# Mutating a helical minibinder against a Chloroflexota AAA+ ATPase

A glycine, the one residue with no side chain, sat within a helix on the target, beside a leucine-rich surface fringed with charges. The target was an AAA+ ATPase domain-containing protein from an unclassified Chloroflexota, possibly just one domain of it, and the binder had 70 residues. Nothing here was measured: every structure and outcome was computed.

Target sequence: MPDPLLIVFAGMPGTGKTSLARAVARELRAAYLDKDTIKDGVMVLADQLRLDQGEQLAGPLSYELLVSLARDNLTLGLSVVLDSPAGYQVFREKVKGLARGVKANLKLIECICTDEKLLRQRVEGRGPGLPAYRTQDWGAYQRQRGQFERLTDQRLVIDTAESLVVNLRRVLAYLGQPASGSDSD

Starting binder: NKEETLAQIRFIKKVLRALQRMMKEAKKAGDEELFKKYEKVYKEILDFAKEQFKDIDDPEVIEEYKKVLE

This is the structural model for those sequences.
């Protein structure tokens, strides 16, 4: 049995990595795990408990839950796509340790957007109804981006200013997969 | 309803397990302040679960809740 893939998407929120991550998961029939969905659940619990530092706790806790869920799927032999910012070296080191421990092939994909106008439009256009902890303010986004450390890990860098179709092909080639995916049927 | 209760119990269990791992890592790193912060949250969530589920009477829900206490 070939070792499962652990595919980790990294990049700032709003770069459009979610569309690409979901497309990759569909092509590979991989488990798709989204950090923001997990964080939403943690924030609901934190609000119910009226935790003073709920938002500060939710970040670290959501990453720990993400790793736990990834482990469960990988130990079942299922490939996993992690959709998260993955901006913290501590998290990237945990993912590397996970991959070694379960004999998964780790692939890191960093999404950037070099079209600043498009990026701003995506950030500001994320829509009402998002929890307050998600950034829609461009100034706040830029400060957050300034704190997002440059990744030095071995990785594929994808510019989401390019089309989804082009980028999907590049990712699948990087993963050693055919463009139409062997599991799609 | 029963399915919502089971889902809530399972989510709380995963949160408590994650906190236990975070506490272990804080202790290994020698970060006593962070350890105590996570430990306080762990106890608060556990106490919440005990109050939230104190009156359950469905055998399947009870069995799932016991796993939270482990």
């Amino acid at each position: 049995m070939p070792d499962p893939l652990l595919i980790v998407f990294a990049g700032m929120p709003g770069t459009g990595k979610t569309s690409l991550a979901r497309a990759v998961a569909r092509e590979l029939r991989a488990a798709y795990l989204d950090k923001d969905t997990i964080k939403d659940g943690v924030m609901v619990l934190a609000d119910q408990l009226r935790l003073d530092q709920g938002e500060q706790l939710a970040g670290p806790l959501s990453y720990e839950l993400l790793v736990s869920l990834a482990r469960d799927n990988l130990t079942l032999g299922l490939s996993v796509v992690l959709d998260s910012p993955a901006g913290y070296q501590v998290f990237r080191e945990k993912v590397k340790g996970l991959a070694r421990g379960v004999k998964a092939n780790l692939k890191l994909i960093e999404c950037i957007c070099t079209d600043e106008k498009l990026l701003r439009q995506r950030v500001e256009g994320r829509g009402p109804g998002l929890p307050a902890y998600r950034t829609q303010d461009w100034g706040a986004y830029q400060r957050q981006r300034g704190q997002f450390e440059r990744l030095t890990d071995q990785r594929l860098v994808i510019d989401t200013a390019e089309s989804l179709v082009v980028n999907l092909r590049r990712v699948l080639a990087y993963l050693g997969q055919p463009a139409s995916g062997s599991d799609s049927d | 309803n029963k399915e919502e209760t089971l889902a809530q119990i399972r989510f709380i269990k995963k949160v408590l397990r994650a906190l236990q791992r975070m506490m272990k890592e804080a202790k290994k790193a020698g970060d006593e302040e962070l350890f105590k912060k996570y430990e306080k949250v762990y106890k608060e969530i556990l106490d919440f679960a005990k109050e939230q589920f104190k009156d359950i009477d469905d055998p399947e829900v009870i069995e799932e809740y016991k796993k939270v206490l482990e």

Each round mutated the best binder so far, the incumbent, and was judged against it.

## Round 1: Phe11Lys + Ala18Met + Met22Asp + Glu25Asp

On the binder's first helix, Phe11 covered target Gly41 and Val42, Ala18 met target Glu64 and Leu65, Met22 lay against target Pro60, Leu61 and Glu64, and Glu25 paired with target Lys94. My read was a probable large loss in predicted affinity. No reliable pose emerged. Charging two hydrophobic contacts was plausibly costly, though no single mutation could be blamed.

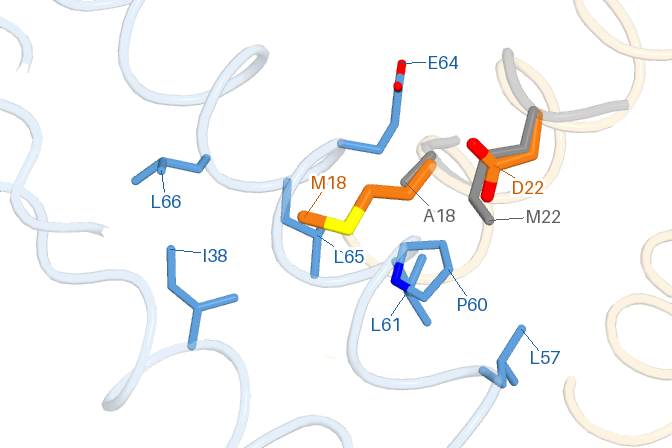
Met22Asp and Ala18Met overlaid on the earlier pose near target Pro60, Leu61, Glu64 and Leu65, with old side chains gray, new ones orange and target residues blue. The close-ups each come from a single predicted structure, whose polar contacts are dashed; a bond that most other predictions lack is treated as absent in the text.

## Round 2: Phe11Gln + Lys14Asn + Ala18Lys + Phe48Tyr

Besides Phe11 and Ala18, this round changed Lys14, which touched target Leu69 and formed a salt bridge with target Asp72, and second-helix Phe48, which met target Leu45 and Leu49. The set was predicted to underperform the incumbent badly. Its placement was uncertain, perhaps because it removed the bridging charge while making nonpolar contacts more polar.

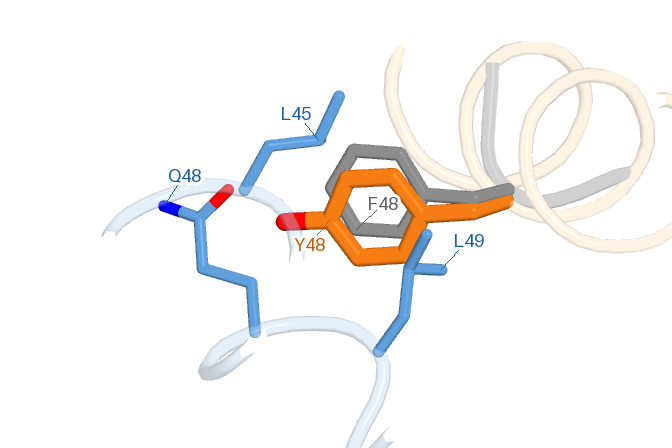
Phe48Tyr overlaid on the earlier pose beside target Leu45, Gln48 and Leu49.

## Round 3: Phe11Asn

Here only the ring over target Gly41 and Val42 was replaced. In this variant, the modelled interaction was weakened, and no dependable pose remained. A glycine leaves room on a helix for a flat ring, and small, polar asparagine probably could not fill it.

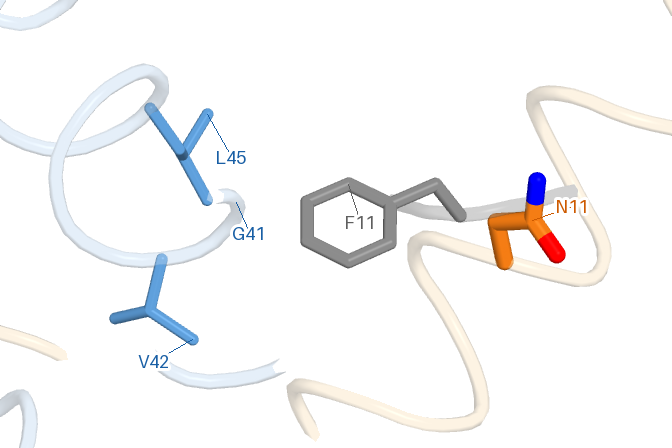
Phe11Asn near target Gly41, Val42 and Leu45.

## Round 4: Lys37Phe

Lys37, on the binder's second helix, hydrogen-bonded to Gln53 in a target loop. I read the mutation as a probable gain in predicted affinity, and it became the incumbent. Phe37 rested against target Gln53, Gln56 and Leu57, presumably burying enough surface to outweigh an exposed hydrogen bond. Binder Lys14 also gained a hydrogen bond to target Ser68, although some first-helix packing was lost.

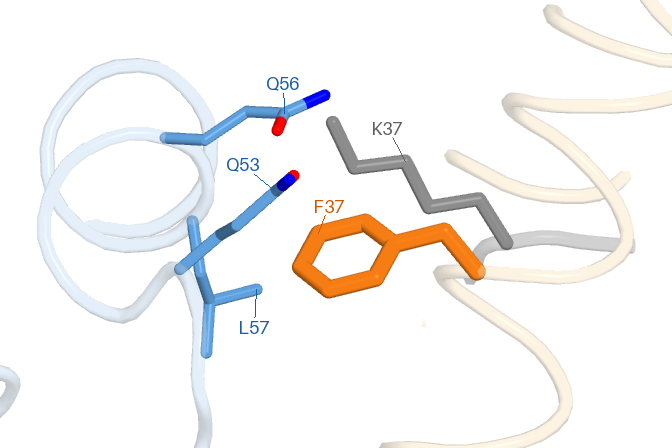
Lys37Phe beside target Gln53, Gln56 and Leu57.

## Round 5: Lys14Arg

Lys14 now engaged target Ser68, Leu69 and Asp72. Arginine outperformed the incumbent in the prediction and was carried forward. It kept those interactions, added packing with target Leu65 and Ser68, and hydrogen-bonded to the Ser68 backbone. Its broad guanidinium group likely served more partners at once than lysine's amine could.

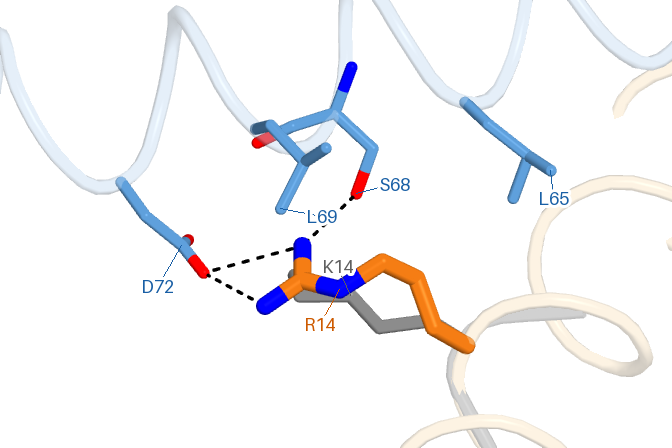
Lys14Arg among target Leu65, Ser68, Leu69 and Asp72.

## Round 6: Arg14Ser + Glu25Gln + Glu44Leu + Phe48Ile

Arg14 and Glu25 held salt bridges to target Asp72 and Lys94, while Glu44 grazed target Leu49 and Leu51, and Phe48 leaned on Leu49. The computed interaction was greatly weakened. All four replacements made only glancing contact, and both bridges vanished. Losing arginine's network was a likely contributor, but was not tested alone.

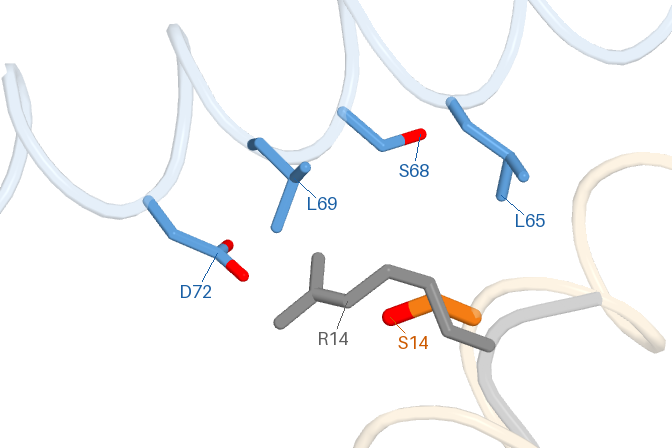
Arg14Ser facing target Leu65, Ser68, Leu69 and Asp72.

## Round 7: Phe48Arg

The ring of Phe48 lay against target Leu49. My read was probably no real difference in predicted affinity, so the incumbent stayed. Arg48 still touched that leucine and hydrogen-bonded to the backbone of target Leu49 and Arg50, while packing shifted elsewhere. Its long hydrocarbon stem apparently stood in for the ring.

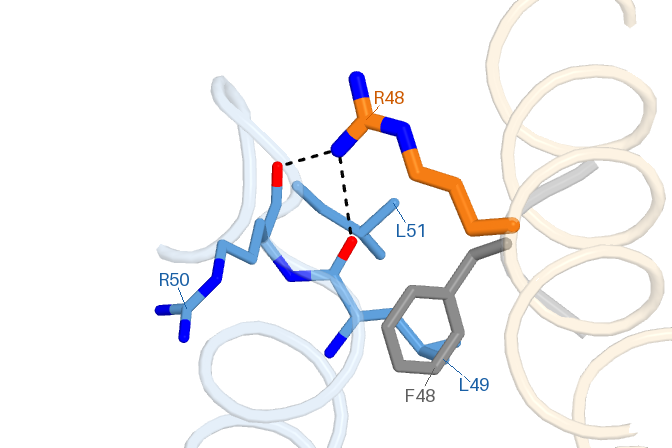
Phe48Arg near target Leu49, Arg50 and Leu51, with the old binder overlaid on the new pose.

## Round 8: Thr5Ala

Thr5, early in the binder's first helix, had no lasting target contact. The variant roughly matched the incumbent in the prediction and was not kept. Alanine made no contact either, consistent with a position outside the interface.

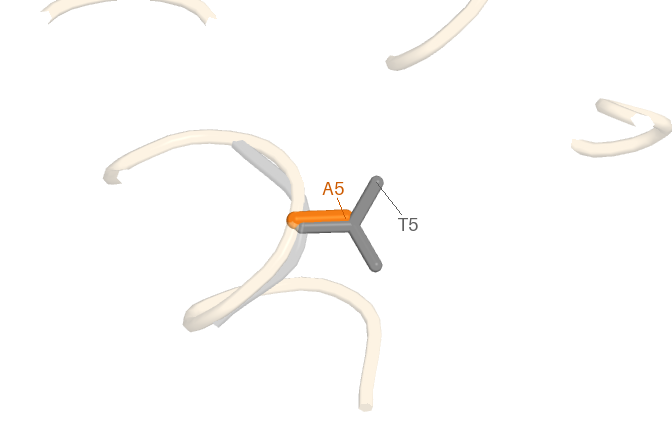
Thr5Ala, with no target residue near enough to draw.

## Round 9: Leu19Ala

Binder Leu19 only brushed target Leu57. With alanine there, the modelled interaction was sharply weakened, and the binder had no convincing placement. So faint a contact did not explain this; the leucine may instead have braced the binder's own helices.

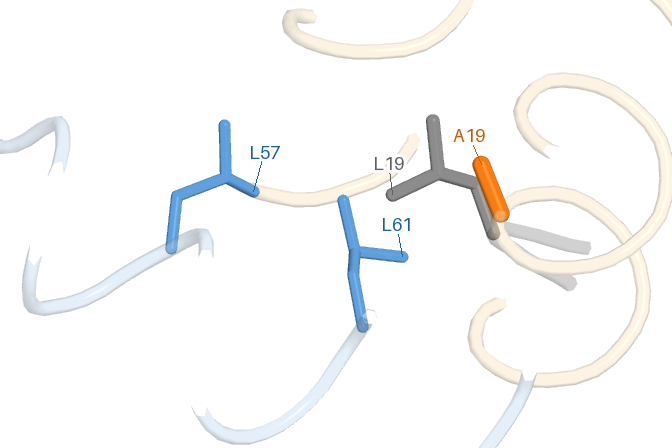
Leu19Ala near target Leu57 and Leu61.

## Round 10: Lys43Phe + Asp55Ala + Ile56Ala + Asp57Thr

These binder residues, two in the second helix and two in the following loop, had no persistent target contacts. I read the set as a probable gain in predicted affinity, and it became the incumbent. The replacements also stayed clear of the target, but binder Gln8 gained a hydrogen bond to target Gln48, and Phe11 regained target Gly41 and Val42. An indirect effect on the binder's shape was possible, with no one mutation earning the credit.

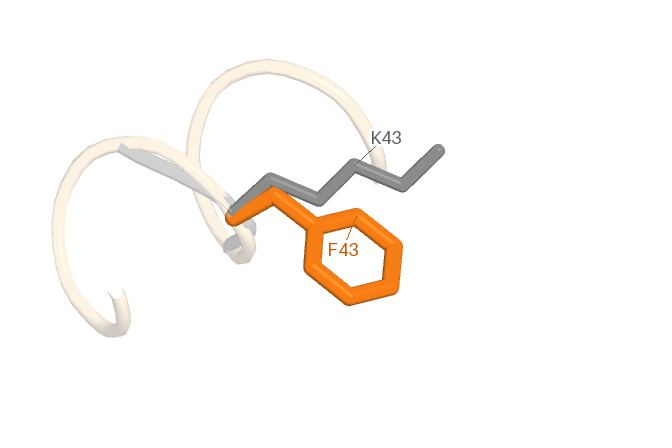
Lys43Phe, with no target residue within drawing range.

## Round 11: Ile12Val + Ala18Tyr + Leu19Tyr + Glu25Asp

Binder Ile12 touched target Leu45, Ala18 met target Glu64 and Leu65, Leu19 skimmed target Leu57 and Leu61, and Glu25 paired with target Lys94. The set fell far below the incumbent in the prediction, without a trustworthy pose. Two neighbouring tyrosines may have crowded the interface, though the shortened side chains could also have mattered.

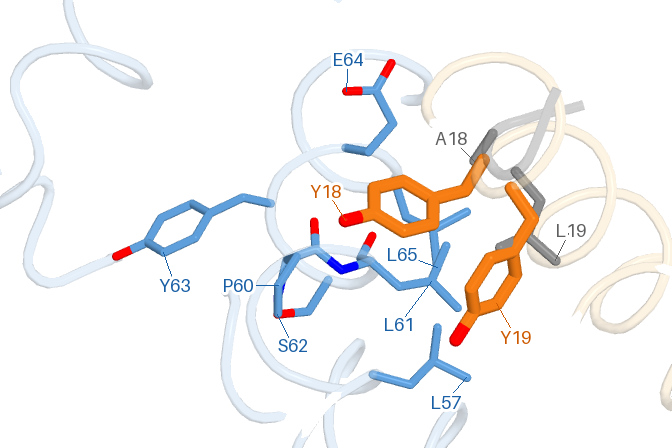
Ala18Tyr and Leu19Tyr overlaid on the earlier pose near target Leu57, Leu61, Glu64 and Leu65.

## Round 12: Ala18Leu

The methyl group of Ala18 sat against target Glu64 and Leu65. In the leucine variant, the computed interaction was much weaker. Leu18 additionally reached target Leu61 and Ser68, but binder Phe11 lost target Gly41 and Val42, and binder Val15 lost target Leu65. The extra bulk probably propped the helix away, which would also fit the earlier sets carrying methionine, lysine or tyrosine here.

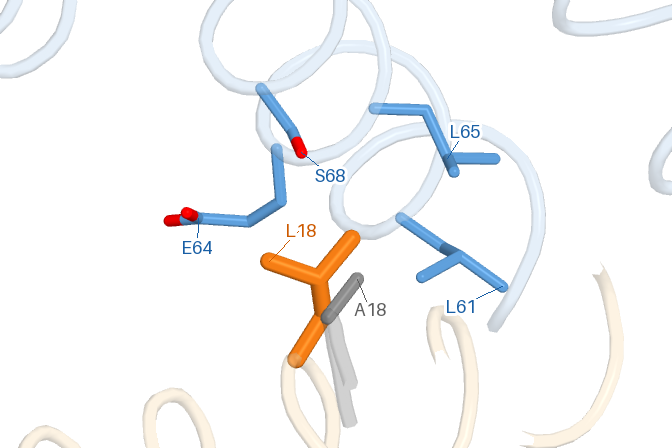
Ala18Leu against target Leu61, Glu64, Leu65 and Ser68.

## Round 13: Phe11Ile

Phe11 by now spanned target Gly41, Val42, Leu45 and Leu65. My read was a probable steep loss in predicted affinity. Ile11 held no stable contact, and binder Gln8 lost its hydrogen bond. Taken with the asparagine result, this suggested that the position needed the ring's reach and shape as well as its hydrophobicity.

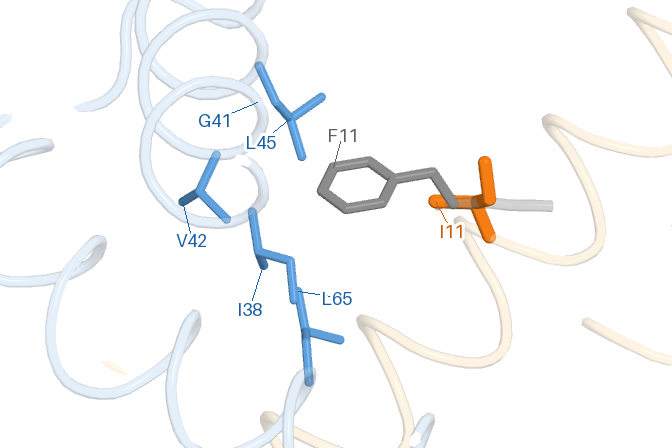
Phe11Ile near target Gly41, Val42, Leu45 and Leu65.

## Round 14: Val15Phe

Binder Val15 nestled against target Leu45 and Leu65. Phenylalanine was predicted to underperform the incumbent by a wide margin. It added target Val42 and Leu61, but Phe11 lost target Gly41 and Val42, and Arg14 lost target Leu65. As at position 18, a larger side chain seemed to gain contacts at its neighbours' expense.

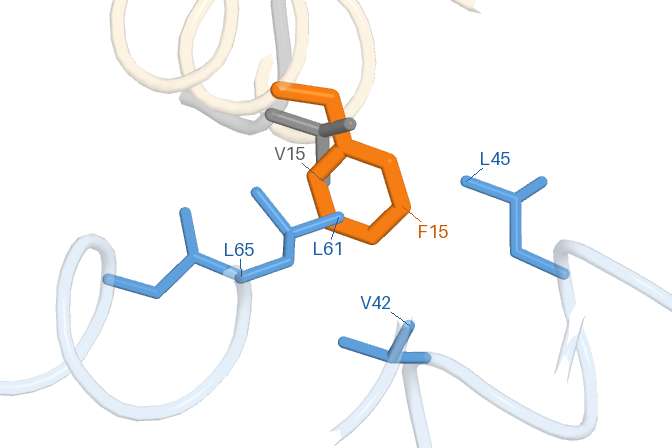
Val15Phe among target Val42, Leu45, Leu61 and Leu65.

## Round 15: Arg14Tyr + Leu19Arg + Tyr38Gln + Ile45Leu

Arg14 bonded to target Ser68 and Asp72, Leu19 lightly touched target Leu57 and Leu61, Tyr38 met target Leu57, and Ile45 met target Leu49. The modelled interaction was severely weakened, leaving the pose unresolved. Removing the salt bridge and charging a possibly structural leucine were both plausible causes.

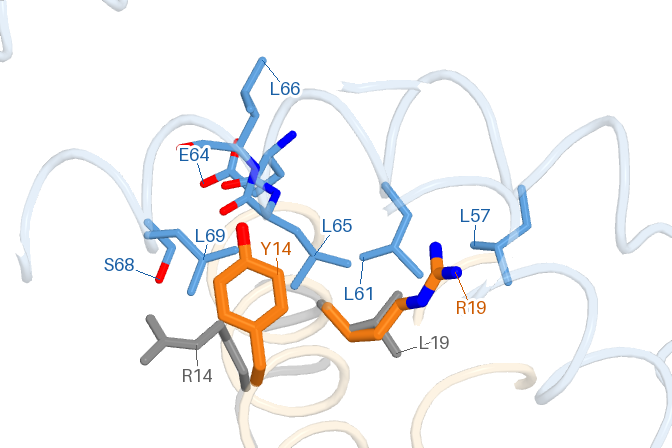
Arg14Tyr and Leu19Arg overlaid on the earlier pose near target Leu57, Leu61, Leu65, Ser68 and Leu69.

## Round 16: Val15Ala + Glu44Lys + Phe48Arg + Lys50Arg

Val15 contacted target Leu45 and Leu65, Glu44 target Leu51, and Phe48 target Leu49, while Lys50 had no regular partner. I read this as probably no real change in predicted affinity, and the incumbent remained. Ala15 made only marginal contact, but Lys44 hydrogen-bonded to the backbone of target Leu49, and Arg48 touched target Gln48 and Leu49. Arg50 stayed unengaged. Second-helix gains may have offset first-helix losses.

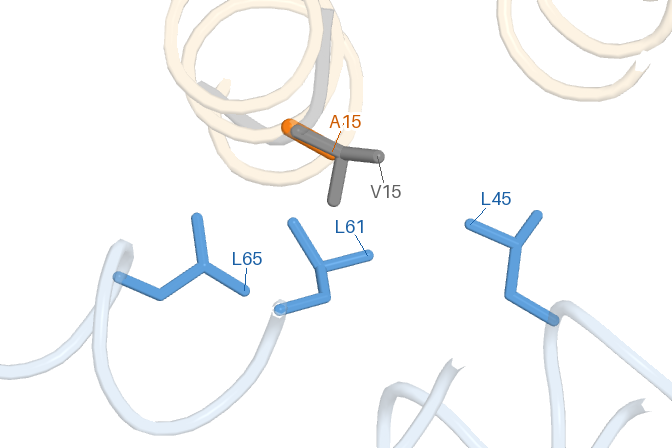
Val15Ala near target Leu45, Leu61 and Leu65.

## What this target wants

The best design came from round 10 and carried Lys14Arg + Lys37Phe + Lys43Phe + Asp55Ala + Ile56Ala + Asp57Thr. It was predicted to bind far better than the start, with a confidently modelled interface.

Final binder: NKEETLAQIRFIKRVLRALQRMMKEAKKAGDEELFKFYEKVYFEILDFAKEQFKAATDPEVIEEYKKVLE

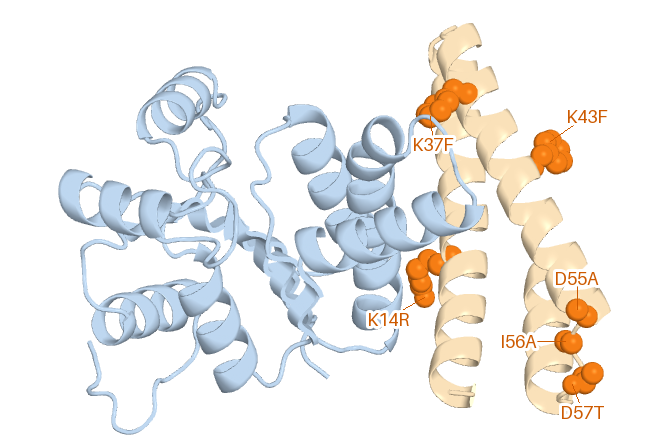
The final complex, with the target pale blue, the binder pale orange and side chains that differ from the start as orange spheres.

On the binder's first helix, the predictions favored phenylalanine at 11 over target Gly41 and Val42, arginine at 14 for target Ser68 and Asp72, a compact side chain at 15, alanine at 18 and leucine at 19. Ile12 and Met22 supplied further hydrophobic contact, and Arg21 and Glu25 paired with target Glu64 and Lys94, though none of these four was tested alone.

On the second helix, they favored phenylalanine at 37, which joined Tyr38 and Val41 around target Leu57. Ile45 and Phe48 covered target Leu49, with arginine also tolerated at 48.

The predictions argued against replacing the ring at 11, giving up the positive charge at 14, adding bulk at 15 or 18, and trimming Leu19. Extra contacts were a poor bargain when they came with the loss of Phe11's hold on the target's glycine.